Engineer: A binder for this DUF3168 domain-containing protein from Lachnospiraceae faces helices and loops where charged side chains mix with nonpolar ones. It must cover the greasy parts without leaving polar groups buried and unpaired.

The target sequence is: MKTAEQAIHDCLWKYLAAKLPVYESRPMKDVGYPFGDFEDFSTGYLATKGRALPQITVNLNIWDKHEKRSNVSAICSHLMDYARGLEKAYGYEVSLRISDSTFTINEDRTVTPSIWRGMVSLVFDIL

The starting nanobody is: ELQLVESGGGLVQAGGSLTVSCAASGFIFETLWSGWSRQAPGKERELVAGITADGATTYADTVKGRFTISRDNAKNTLYLQMNSLKPEDTAMYYCARIVDYDEDEPPKTYWGQGTQVTVSG

Analyst: All structures and binding effects here are computed predictions, not measurements. Numbering runs sequentially along each chain, without an antibody scheme. Each mutant is compared with the parent sequence, meaning the best design so far.

Engineer: Is the Leu32Gly/Trp33Val mutant worse at binding than the parent sequence?

Analyst: Yes, it is predicted to be far worse. In the parent's CDR1, Leu32 rests against target Ala17 and Ala18. Trp33 covers target Lys19, Leu20 and Pro21 and makes a backbone-to-backbone hydrogen bond with Ala17. The mutant has no reliable pose, plausibly because both replacements remove nonpolar bulk.

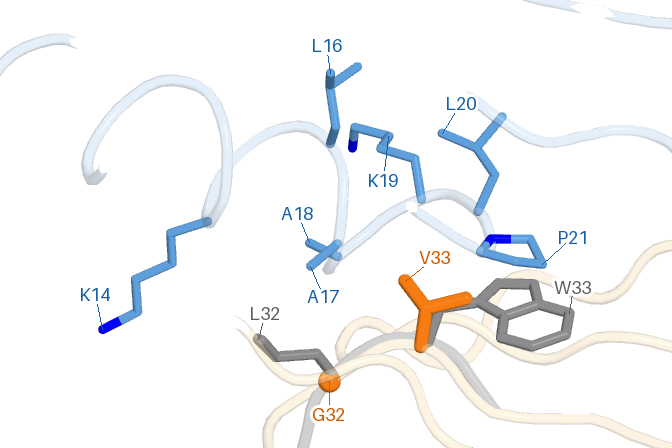
Leu32Gly/Trp33Val laid onto the parent's pose, with old side chains gray, new ones orange and target residues, including Ala17 to Pro21, blue. In every panel, a dashed line is a polar contact in that particular model; some don't hold up in repeat predictions, and the text doesn't count them.

Engineer: Where does Ile98Val/Asp104Glu belong: stronger binder, weaker binder, or no change?

Analyst: A weaker binder, by prediction. In the parent's CDR3, Ile98 contacts target Ala17 and Pro21, and the Asp104 backbone hydrogen-bonds to target Lys2. Both mutations are conservative, yet the mutant cannot be placed confidently, so the cause stays open.

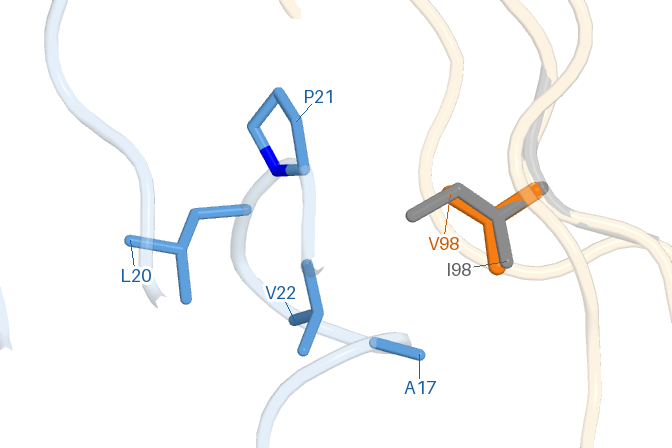
Ile98Val beside target Ala17, Leu20, Pro21 and Val22.

Engineer: Would ordering Trp33Val/Glu103Tyr give me a better binder?

Analyst: No, a much worse one is expected, with no dependable pose. Binder Glu103, in CDR3, only grazes target Tyr90 in the parent. Losing the broad Trp33 ring is therefore the likelier cause, although neither mutation is tested alone.

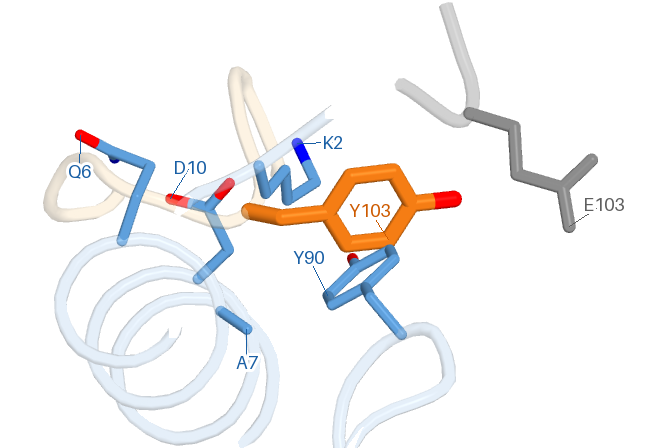
Glu103Tyr laid onto the parent's pose, near target Lys2, Asp10 and Tyr90.

Engineer: Is Glu105Thr likely to gain or lose affinity?

Analyst: It is predicted to gain, and becomes the parent sequence. Glu105 in CDR3 just brushes target Lys2, whereas threonine makes no lasting contact, and neighbouring Pro106 loses its packing against target Trp13. These contacts do not explain the gain.

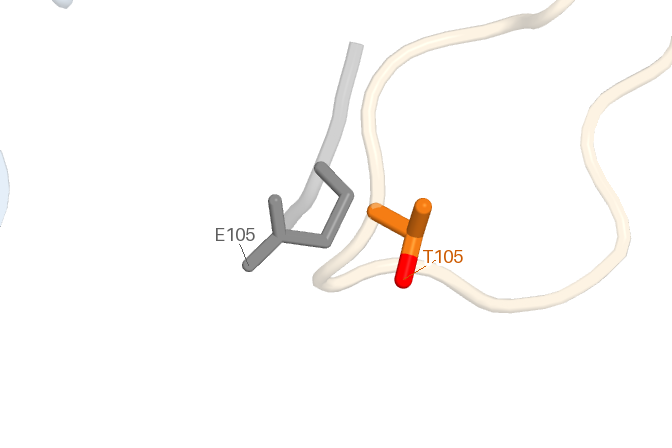
Glu105Thr, with no target residue close enough to draw.

Engineer: Is Glu30Arg/Ile98Ser likely to harm binding?

Analyst: Yes, harm is predicted, so the parent stays. Binder Glu30, in CDR1, forms a salt bridge with target Lys14, and arginine puts a like charge there instead. Ser98 gives up isoleucine's packing against target Ala17 and Pro21, scarcely reaching Ala17. Either could be costly. New contacts from binder Glu103, Pro106 and Pro107 to target Tyr90, Trp13 and Ala17, respectively, apparently do not compensate.

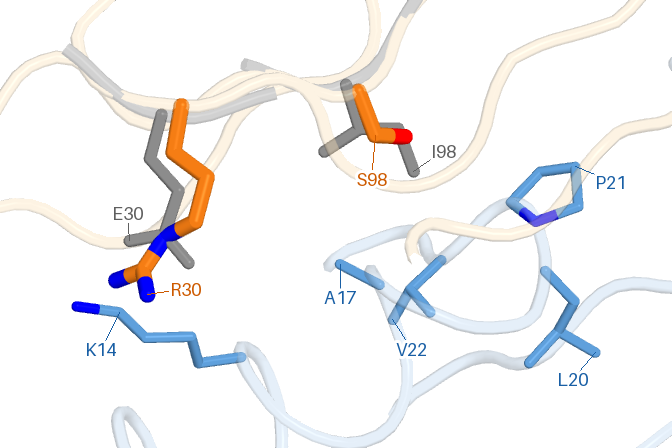
Glu30Arg/Ile98Ser with target Lys14, Ala17 and Pro21.

Engineer: Evaluate Thr52Asn/Ala53Gly: better binder, worse binder, or equivalent?

Analyst: Far worse, as modelled. In the parent's CDR2, Thr52 leans on target Lys19, while Ala53 sits against target Ala18, their backbones hydrogen-bonded. The mutant lacks a convincing pose. Glycine may loosen that pairing, or asparagine may fit less well than branched threonine.

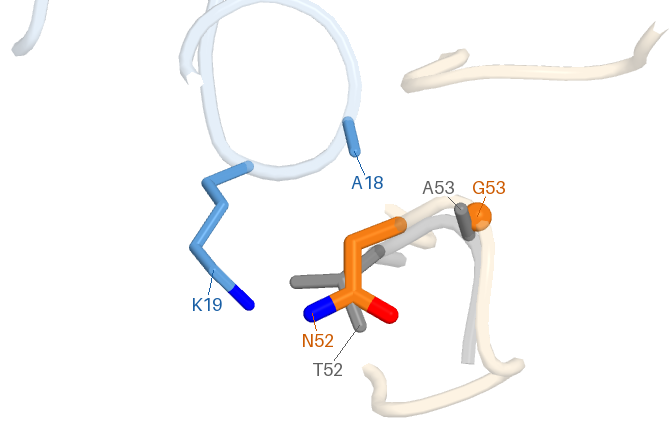
Thr52Asn/Ala53Gly beside target Ala18 and Lys19.

Engineer: Does Pro107Phe bind worse than the parent sequence?

Analyst: Yes, the predicted loss is large. Pro107 in CDR3 nestles against target Trp13 and Lys14, and its backbone hydrogen-bonds to Trp13. With phenylalanine, no trustworthy pose emerges. Proline's compact, rigid ring probably shapes the loop to this helix in a way an aromatic side chain cannot.

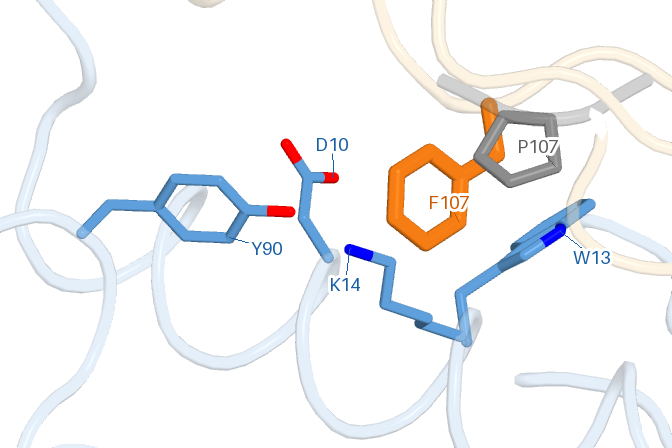
Pro107Phe with target Asp10, Trp13, Lys14 and Tyr90.

Engineer: How would you sort Glu30Arg/Thr109Leu: stronger, weaker, or unchanged?

Analyst: Stronger, by prediction, and both mutations carry forward. In this parent, Thr109 of CDR3 only skims target Val22, whereas leucine packs against target Tyr23. The binder's Glu103 backbone also gains a hydrogen bond to target Lys14, and Pro106 regains target Trp13. Arg30 again swaps a salt bridge for a like charge near Lys14, so leucine's nonpolar contact seems the likelier benefit, though it is not isolated.

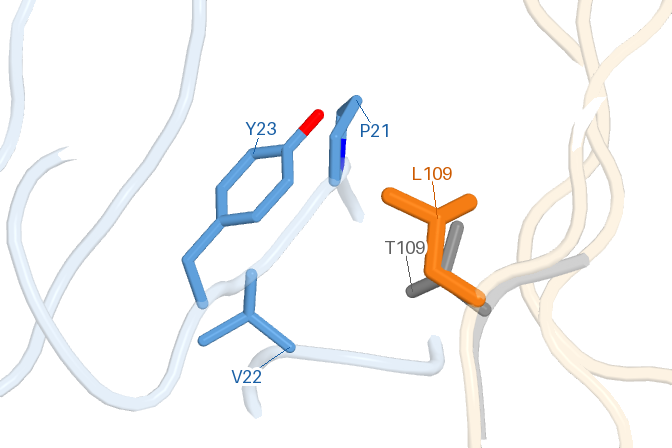
Thr109Leu beside target Pro21, Val22 and Tyr23.

Engineer: Would Asp100Leu/Leu109Thr give me a better binder than I have now?

Analyst: No, a far worse one is predicted, and its placement is uncertain. The parent's Asp100, in CDR3, hardly reaches target Lys14, while Leu109 lies against target Tyr23. Removing that leucine could hurt, as could replacing an acid near lysine with a hydrocarbon.

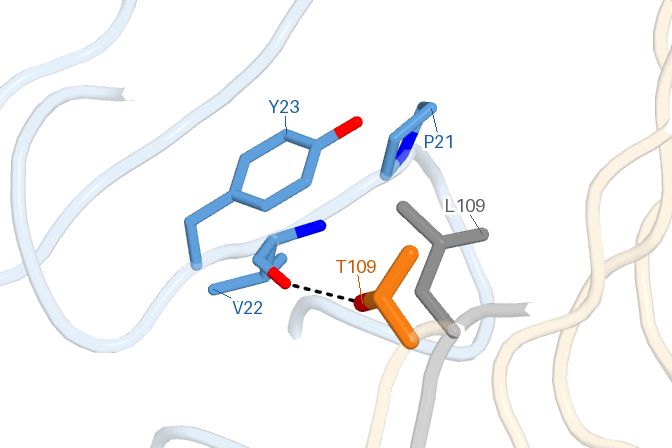
Leu109Thr beside target Pro21, Val22 and Tyr23.

Engineer: Should I expect Ile98Ser/Asp100Glu to gain or lose affinity?

Analyst: A gain is expected, and this becomes the parent sequence. Glu100 packs along target Lys14 and forms a salt bridge with it, presumably helped by its extra methylene. Ser98 again surrenders isoleucine's packing, and binder Glu103 loses its hydrogen bond to Lys14, but Pro106 picks up target Asp10 and Leu109 adds target Pro21. Since Ile98Ser also appears in a losing mutant, glutamate is the more plausible contributor, without proof.

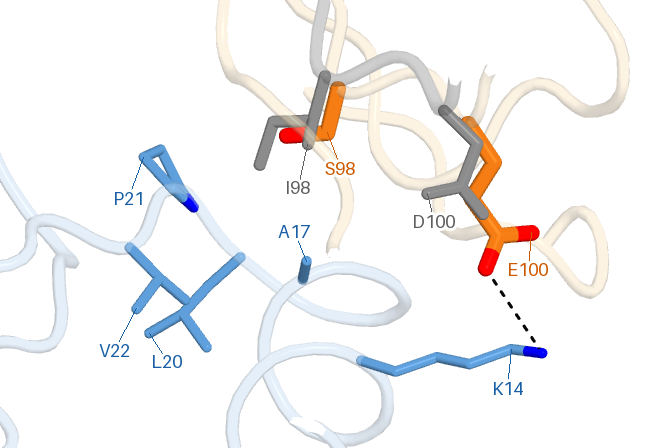
Ile98Ser/Asp100Glu with target Lys14, Ala17 and Pro21.

Engineer: Is Trp33Glu/Ala53Lys likely to be harmful?

Analyst: Yes, severely so in the prediction, which finds no credible pose. Binder Trp33 and Ala53 normally pair their backbones with target Ala17 and Ala18 and pack on that stretch. Charged replacements probably suit this close fit poorly, and the tryptophan's cover over target Lys19 to Pro21 is removed again.

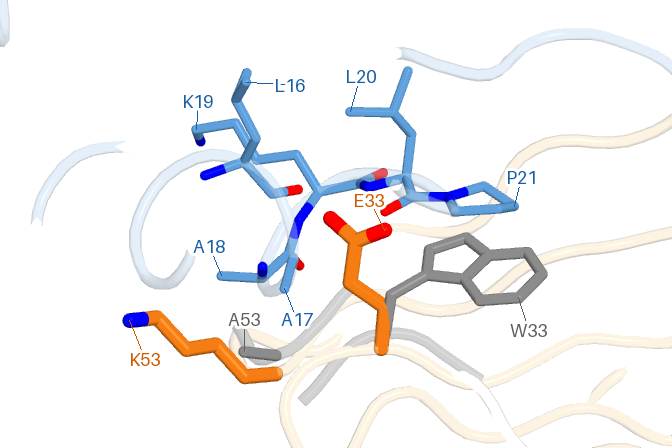
Trp33Glu/Ala53Lys laid onto the parent's pose, along target Leu16 to Pro21.

Engineer: Is Leu32Tyr/Leu109Ile better, worse, or equivalent?

Analyst: About equivalent in computed binding, so the parent stays. Binder Tyr32 extends leucine's contact with target Ala17 to Lys14 and Ala18, while Ile109 retains target Pro21 and Tyr23. Elsewhere, Glu100 stops packing against target Lys14, Pro107 leaves target Ala17, and framework Asp61 no longer sits near the like-charged target Glu67. Gains and losses may cancel.

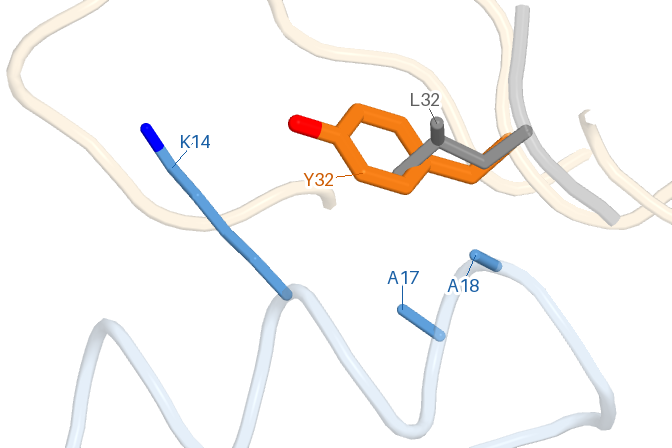
Leu32Tyr beside target Lys14, Ala17 and Ala18.

Engineer: Is Glu103Tyr/Pro107Glu worse at binding than the parent sequence?

Analyst: Yes, much worse as modelled, with no reliable placement. The parent's Glu103 has only marginal contact with target Tyr90, but Pro107 fits against target Trp13, Lys14 and Ala17. Given Pro107Phe, losing proline is the likelier cause, although Glu103Tyr may contribute.

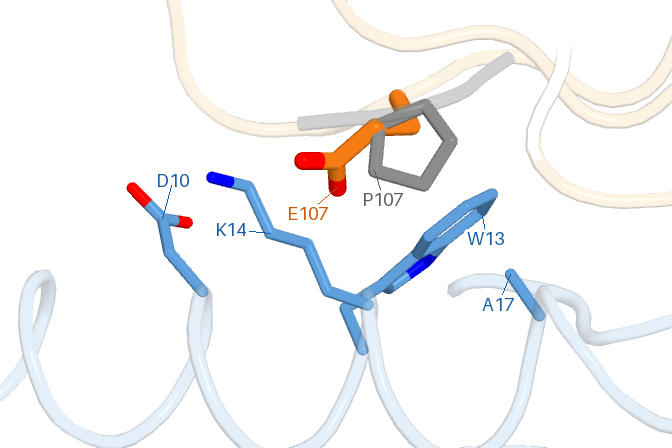
Pro107Glu with target Asp10, Trp13, Lys14 and Ala17.

Engineer: Which bin takes Leu109Val: stronger, weaker, or no change?

Analyst: Weaker, by a large predicted margin. Valine still meets target Pro21 but loses Tyr23, and the binder's framework Leu47 loses its own contact with Pro21. Valine is a carbon smaller than leucine or isoleucine, which suggests that this position needs reach as well as nonpolar character.

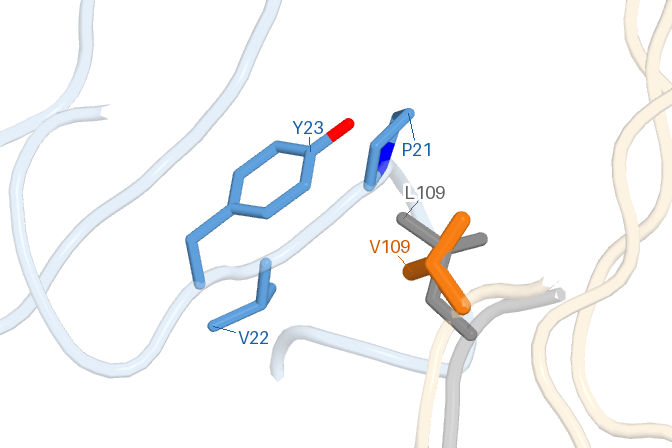
Leu109Val beside target Pro21, Val22 and Tyr23.

Engineer: Would ordering Ser98Asn/Leu109Thr get me a better binder?

Analyst: No, a far worse one is predicted. Where serine only brushes target Ala17, Asn98 packs against it and hydrogen-bonds to the backbones of Ala17 and Leu20. Thr109 bonds to the target's Val22 backbone and keeps Tyr23, but loses Pro21. Binder Leu47 and Thr52 lose target Pro21 and Lys19, respectively, while Asp61 is no longer near target Glu67. The added hydrogen bonds apparently cannot repay the lost packing, perhaps because they merely replace bonds to water.

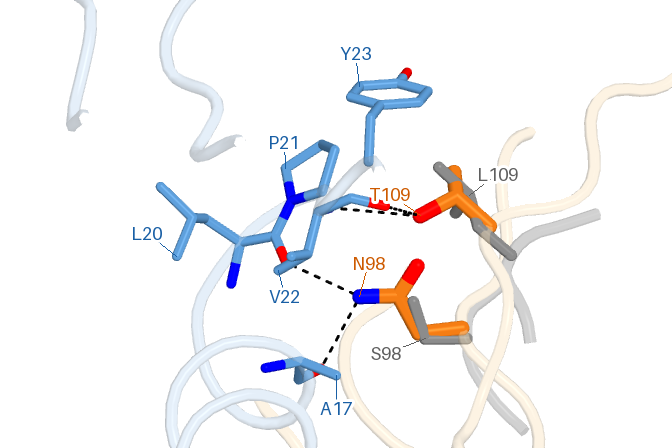
Ser98Asn/Leu109Thr with target Ala17 and Leu20 to Tyr23.

Engineer: Which design comes out best overall?

Analyst: The one carrying Glu30Arg/Ile98Ser/Asp100Glu/Glu105Thr/Thr109Leu. It is predicted to bind far better than the start, with a confidently modelled interface.

Its sequence is: ELQLVESGGGLVQAGGSLTVSCAASGFIFRTLWSGWSRQAPGKERELVAGITADGATTYADTVKGRFTISRDNAKNTLYLQMNSLKPEDTAMYYCARSVEYDEDTPPKLYWGQGTQVTVSG

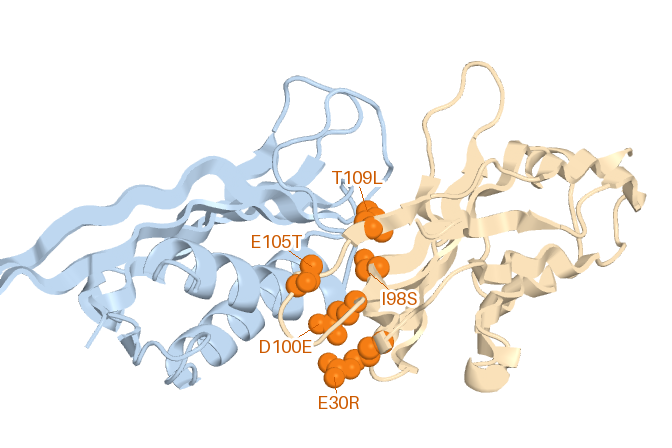
The whole final complex, with the target pale blue, the binder pale orange and side chains that differ from the start as orange spheres.

Engineer: What does this target want from a binder?

Analyst: The predictions favor a broad aromatic side chain, Trp33, over target Lys19 to Pro21, with Thr52 and small Ala53 against target Lys19 and Ala18. In CDR3, they favor rigid Pro107 against target Trp13, an acid at 100 long enough to reach target Lys14, and leucine or perhaps isoleucine at 109 spanning target Pro21 and Tyr23. Several of these preferences rest on paired mutations. Framework Arg45, Leu47 and Asp61 also contact the target but are never varied.

Binder position 32 appears to tolerate tyrosine, and neither Arg30 nor Ser98 is shown to help alone. Threonine is favored over glutamate at 105 for reasons the contacts leave unclear. The predictions argue against shrinking or charging position 33, replacing Pro107, shortening position 109, or trading nonpolar packing for extra hydrogen bonds.